# Recognition of a helical face on a DUF3310 protein

A phenylalanine lay at the centre of the modelled binding site on the DUF3310 domain-containing protein from Agrobacterium vitis. A tryptophan stood to one side of it, and a stretch rich in lysine and arginine to the other. The binder was a helical miniprotein of 66 residues. All structures and outcomes here were computed, not measured, with each effect resting on how a predicted interface was rated.

Target sequence: MHENAQTVDHPAHYGSAADPYEVIKVLKAWLSREEFIGALKFNIIKYQARANKKDGAQDYAKSAWYAAYLDDFLKRNPA

Starting binder: DESEVYEQLKEDLSELLEIAKEKGIDPKFVKDIEKMLKAIEDDPDADPKDLAKLRLAFIKYLDKNN

Predicted complex (target, then binder):
């Protein structure tokens, strides 16, 4: 039997927030490597800080997405 | 679209600054960043990259205070 599952019946199909892939694409174009790494860190921290004030499960998932992206980026683009 | 991303970056910074104020994190640092954000917002010729770089000042602050 599954533990408690979160209800996700009606997630927003259209968000007022930018697509994470579009955010990353723009930041890569604007920033140097080290600045881009910092930008990913900013998003990780922001979503963790927000999780206690708003939708914690979704914000932790967004933070984890940026952390996974950063990990993969560092492996593909060593210093 | 860069315009959507710019608005998202601005909203993200404003949210994190508000949380920092509530937690009592370095009021001088927070005021300095708020002044820089307002200067970027008030300048019709501001480079949108300046906002992205301003957000990195927050990361540099955290790194320095570890």

The binder's first and third helices met over the target's Phe42. Each mutant was made from, and compared with, the best design so far, called the baseline. Changes always refer to the binder.

## The first helix and its neighbours

The first mutant was D1Y/E4F/E15D. At the binder's N-terminus, Asp1 had a backbone hydrogen bond with the target's Glu22, and Glu4 grazed its Ala18. Farther along the first helix, Glu15 formed salt bridges with the target's Lys46 and Arg50. With these changes, the binder was predicted to bind far worse. No reliable pose emerged, so the cost of the new aromatic rings could not be separated from that of the shorter acid.

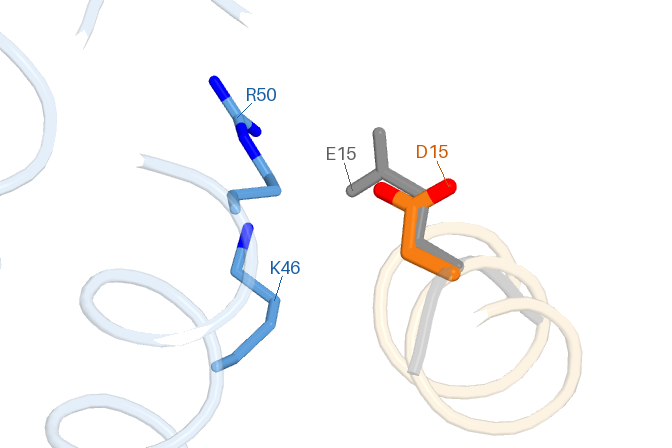
E15D, laid onto the baseline's pose, with the old side chain in gray, the new one in orange and the target's Lys46 and Arg50 in blue. Throughout, dashed lines are the polar contacts of just the one model drawn; some don't hold up in repeat predictions, and the text doesn't count them.

L16W/P48A/L56I altered both helices. Leu16 rested against the target's Phe42 and Lys46, Pro48 against its Trp30, and Leu56 against its Glu35, Gly38 and Ala39. Predicted affinity was far lower than the baseline's, and the complex could not be modelled with confidence. Tryptophan may have been too bulky for the centre of the interface, though either accompanying change could have contributed.

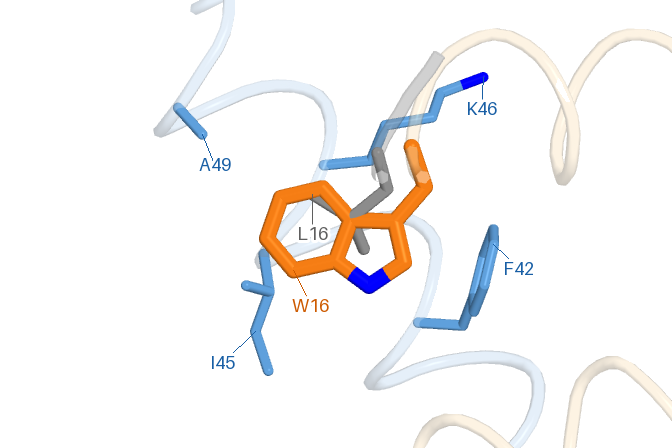
L16W beside the target's Phe42, Ile45, Lys46 and Ala49.

L13M/L16E replaced leucines on successive turns of the first helix, both of which touched the target's Phe42. The computed verdict was a large loss, with no dependable pose. A plausible cause was the price of burying a carboxylate beside an aromatic ring, even with the target's Lys46 nearby, but Met13 was not tested separately.

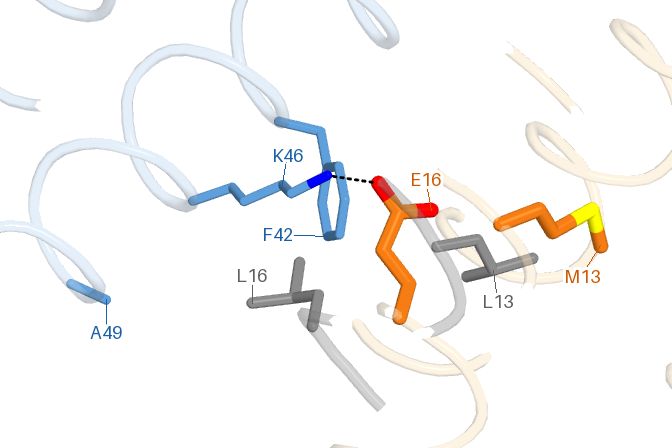
L16E and L13M near the target's Phe42, Lys46 and Ala49.

## The basic stretch and the binder's flanks

E15K/E22Y removed the binder's Glu15, paired with the target's Lys46 and Arg50, and its Glu22, paired with the target's Lys53. The modelled interaction was severely undermined, and the binder's placement became uncertain. Setting a lysine opposite positive charges while giving up a neighbouring salt bridge probably spoiled the electrostatic match.

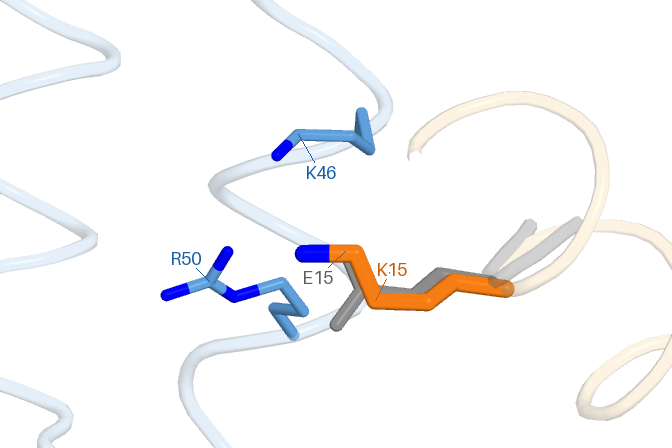
E15K, laid onto the baseline's pose, facing the target's Lys46 and Arg50.

E15D was then made alone, shortening the acid that bridged the target's Lys46 and Arg50 by one methylene group. This binder was expected to bind worse. Asp15 kept the salt bridge to Arg50 but lost the one to Lys46, along with the packing against Arg50. Reach therefore seemed to matter as well as charge. The loss was smaller than with D1Y/E4F/E15D, suggesting that the N-terminal changes there had added a cost.

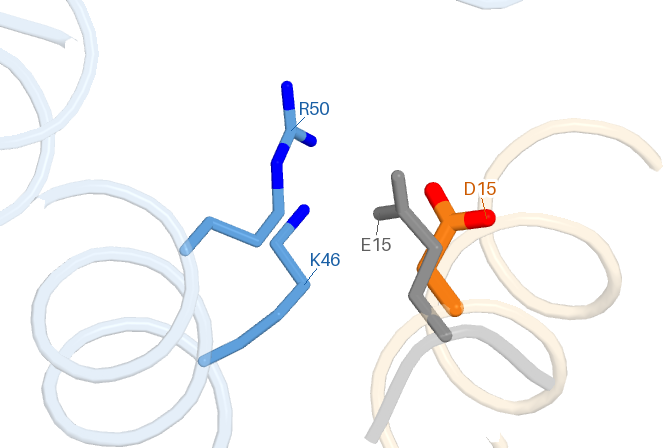
E15D opposite the target's Lys46 and Arg50.

In Q8L/L16T/L56H, the binder gave up Gln8, which hydrogen-bonded to the backbone of the target's Ala18. It also gave up Leu16, on the target's Phe42 and Lys46, and Leu56, on its Glu35, Gly38 and Ala39. Computed affinity fell far below the baseline, and no trustworthy pose was found. The mutant had lost a hydrogen-bonding side chain and made central positions more polar, any of which might have mattered.

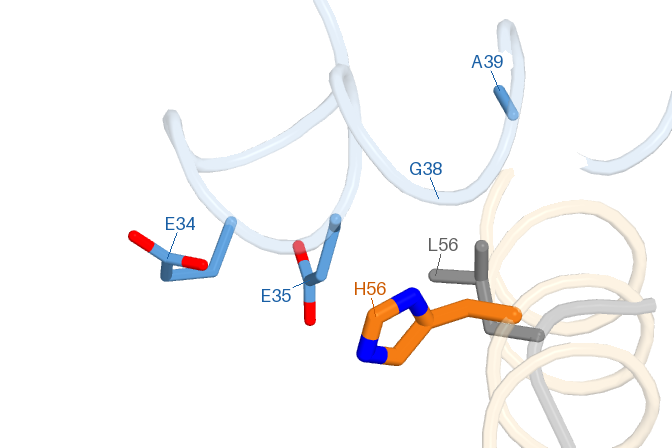
L56H near the target's Glu34, Glu35, Gly38 and Ala39.

D12S/E15R/K49E changed charges on both helices. Asp12 formed a salt bridge with the target's Lys46, Glu15 paired with its Lys46 and Arg50, and Lys49 lay on its Trp30. The prediction was a heavy loss, again without a settled pose. Lys46 had been stripped of its acidic partners and offered an arginine instead, a likely source of repulsion, although the part played by Glu49 was unknown.

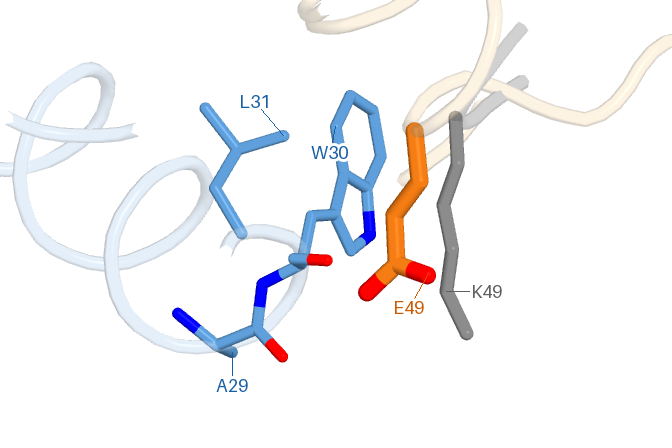
K49E, laid onto the baseline's pose, near the target's Ala29, Trp30 and Leu31.

## Around Phe42 and Trp30

R55Q changed a third-helix arginine that leaned on the target's Phe42. The predicted interaction was strengthened, and this mutant became the baseline. Gln55 still touched Phe42, while the first helix shifted its contacts: Val5 reached the target's Trp30, Gln8 its Val23 and Leu16 its Ile45. A few peripheral contacts lapsed, including that of the binder's Lys49 with Trp30. A neutral amide may have been easier to accommodate than a positive charge on a face already rich in lysine.

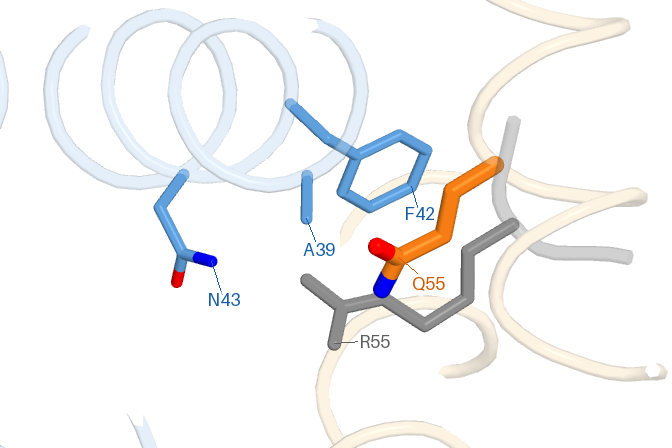
R55Q beside the target's Ala39, Phe42 and Asn43.

E2L/L16M replaced Glu2, which lay against the target's Trp30, and Leu16, now touching its Phe42, Ile45 and Lys46. The binder was predicted to bind better, and both changes were kept. Leu2 only brushed the target's Val26 and Trp30, and Met16 retained the partners of the old leucine. Elsewhere, the binder's Asp47 and Lys49 met Trp30 as Val5 left it, and Leu62 reached Ile45. Flexible, nonpolar methionine may have fitted where tryptophan, glutamate and threonine had not, but neither change could be credited alone.

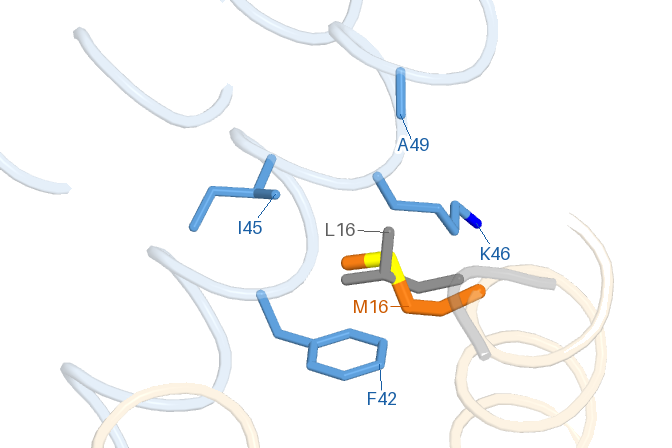
L16M among the target's Phe42, Ile45, Lys46 and Ala49.

D1S/V5A/K23Y spanned the first helix. Asp1 by now had no persistent partner, Val5 touched the target's Val23, Val26 and Leu27, and Lys23 skimmed its Ala49 and Asn52. Predicted affinity was higher, and the mutant became the baseline. Ser1 made little contact, while Ala5 sat against Val26, Leu27 and Trp30. Tyr23 hydrogen-bonded to the backbone of Ala49 and rested on that residue and the target's Lys53. The binder's Asp12 also gained a hydrogen bond to the target's Asn43. The smaller alanine may have let the helix settle, or the tyrosine may have secured its far end.

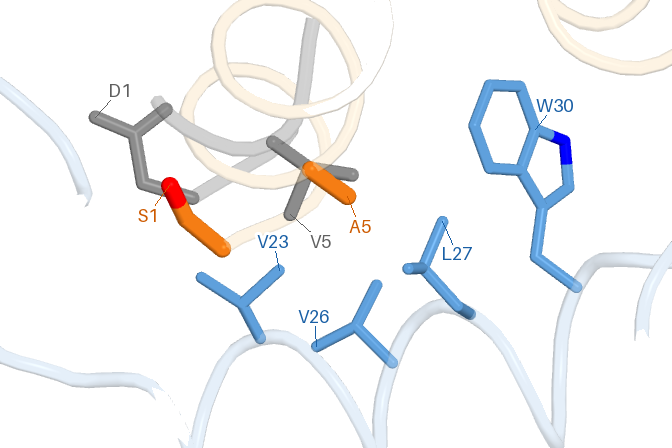
V5A and D1S near the target's Val23, Val26, Leu27 and Trp30.

S1K/M16L/I59Y involved Ser1, which grazed the target's Val26, Met16, on its Phe42, Ile45 and Lys46, and Ile59, on its Lys41 and Phe42. The computed result was a large loss, with no credible pose. Leucine had served at position 16 in earlier baselines, so suspicion fell more on crowding by Tyr59 or on the added charge of Lys1.

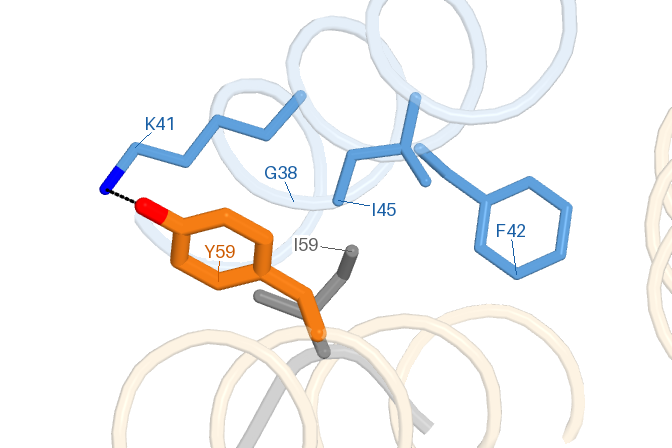
I59Y beside the target's Gly38, Lys41, Phe42 and Ile45.

D12I replaced an aspartate that touched the target's Phe42, hydrogen-bonded to its Asn43 and formed a salt bridge with its Lys46. The predicted interaction was badly undermined by this change alone, and no firm pose remained. Isoleucine could supply neither polar bond. Despite the adjacent ring, this spot apparently called for a small acid.

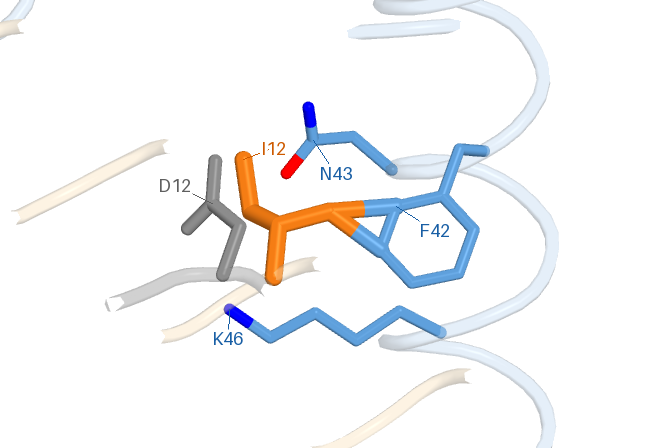
D12I facing the target's Phe42, Asn43 and Lys46.

## The third helix and the rim

K49R/I59V/D63E lay wholly in the third helix. Lys49 touched the target's Trp30 and Leu31 and paired with its Glu35, Ile59 touched its Lys41 and Phe42, and Asp63 had no lasting partner. The binder was expected to bind better, and these changes were carried forward. Arg49 stayed on Trp30 and Leu31 without the salt bridge, Val59 kept the isoleucine's contacts, and Glu63 formed a salt bridge with Lys41. At the other end of the interface, the binder's Glu4 settled on the target's Ala18. The longer acid at position 63 offered a plausible explanation, though it was not isolated.

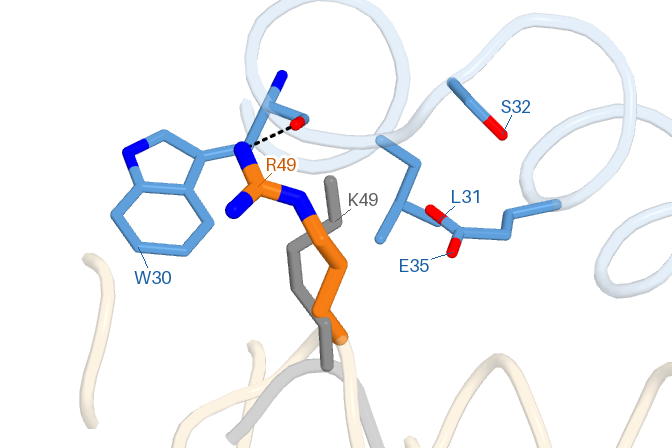
K49R near the target's Trp30, Leu31, Ser32 and Glu35.

S1G/K53N changed the binder's Ser1, lightly touching the target's Val26, and its Lys53, resting on the target's Glu35. Predicted affinity was similar, and the baseline was retained. Gly1 remained marginal, Asn53 touched and hydrogen-bonded to Glu35, and the binder's Tyr23 picked up a contact with the target's Ala49. Position 53 apparently did not need a positive charge.

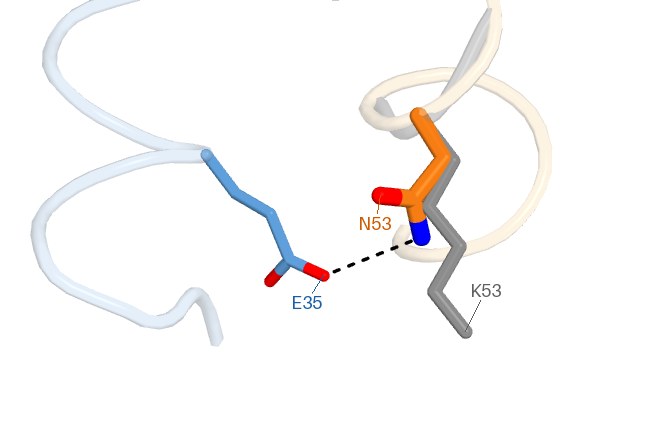
K53N beside the target's Glu35.

E4D/Y23Q altered Glu4, on the target's Ala18, and Tyr23, whose steady partner was now the target's Lys53. The computed verdict was neutral, so neither change was adopted. Asp4 only skimmed the target's Ala17, Ala18 and Val23, and Gln23 made slight contact with Lys53. These rim contacts seemed dispensable, which cast doubt on the tyrosine's share in the earlier gain.

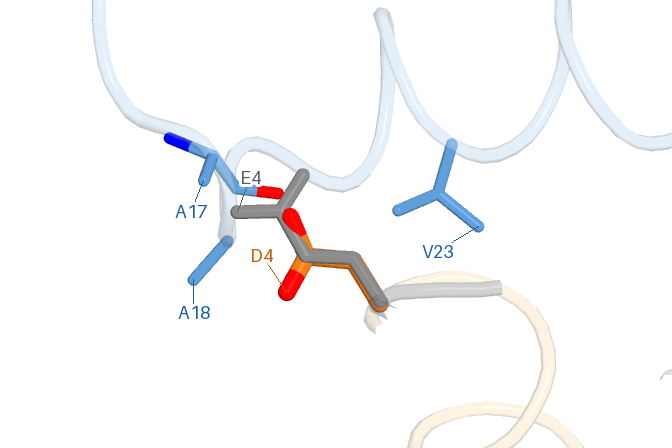
E4D near the target's Ala17, Ala18 and Val23.

D12F/Y23D/R49H replaced Asp12, at the target's Phe42, Asn43 and Lys46, together with Tyr23, on its Lys53, and Arg49, on its Trp30 and Leu31. The modelled interaction was greatly weakened. Asp23 formed a salt bridge with Lys53, and His49 kept the arginine's partners while hydrogen-bonding to the target's Glu35. Phe12 touched Phe42 and Asn43 but made no polar bonds. The binder's Met16 also lost the target's Ile45, its Glu4 lost Ala18, and its Lys60 lost a salt bridge to the target's Glu34. Given D12I, removal of the aspartate was the likeliest cause, and new bonds at the rim did not compensate.

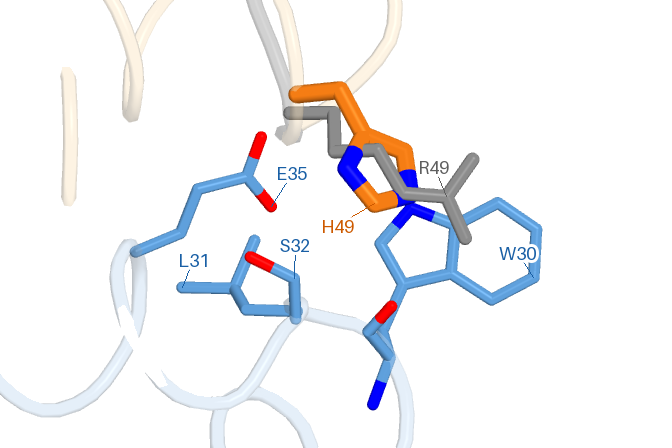
R49H near the target's Trp30, Leu31, Ser32 and Glu35.

## The whole interface

The best design was the baseline established by K49R/I59V/D63E, which also carried R55Q, E2L/L16M and D1S/V5A/K23Y. It had a confidently modelled interface and was predicted to bind far better than the starting binder.

Final binder: SLSEAYEQLKEDLSEMLEIAKEYGIDPKFVKDIEKMLKAIEDDPDADPRDLAKLQLAFVKYLEKNN

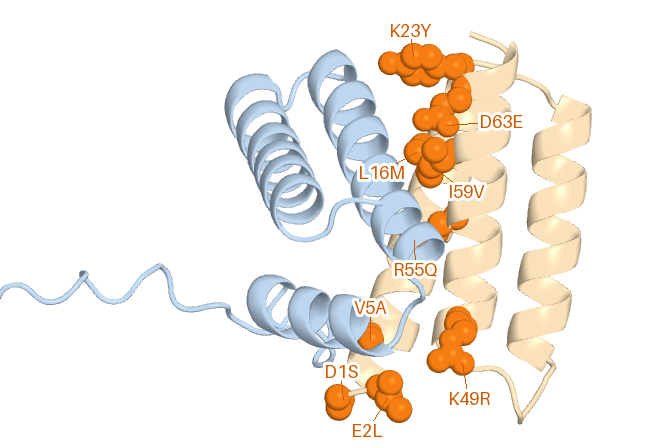
The final complex, with the target in pale blue, the binder in pale orange and side chains differing from the start as orange spheres.

The predictions favored a line of binder acids along the target's polar and basic residues: Asp12 for Asn43 and Lys46, the longer Glu15 for Lys46 and Arg50, Glu22 for Lys53 and Glu63 for Lys41. Single changes supported the first two, while the others rested on contacts and combined changes.

Around the target's Phe42 and Ile45, they favored moderately sized nonpolar side chains, namely the binder's Leu13, Met16, Val59 and Leu62, with glutamine preferred to arginine at position 55. The target's Val26, Leu27, Trp30 and Leu31 were covered by the binder's Leu2, Ala5, Leu9, Pro48, Arg49 and Ala52. Binder positions 1, 4, 23 and 53 tolerated the smaller polar or glycine replacements tried in pairs.

The clearest things to avoid were a hydrophobic residue at binder position 12 and a shortened acid at 15. Less certainly, since they appeared only in combinations, the predictions disfavored positive charge at 15, bulky aromatics at 16 or 59, and polar residues at 16.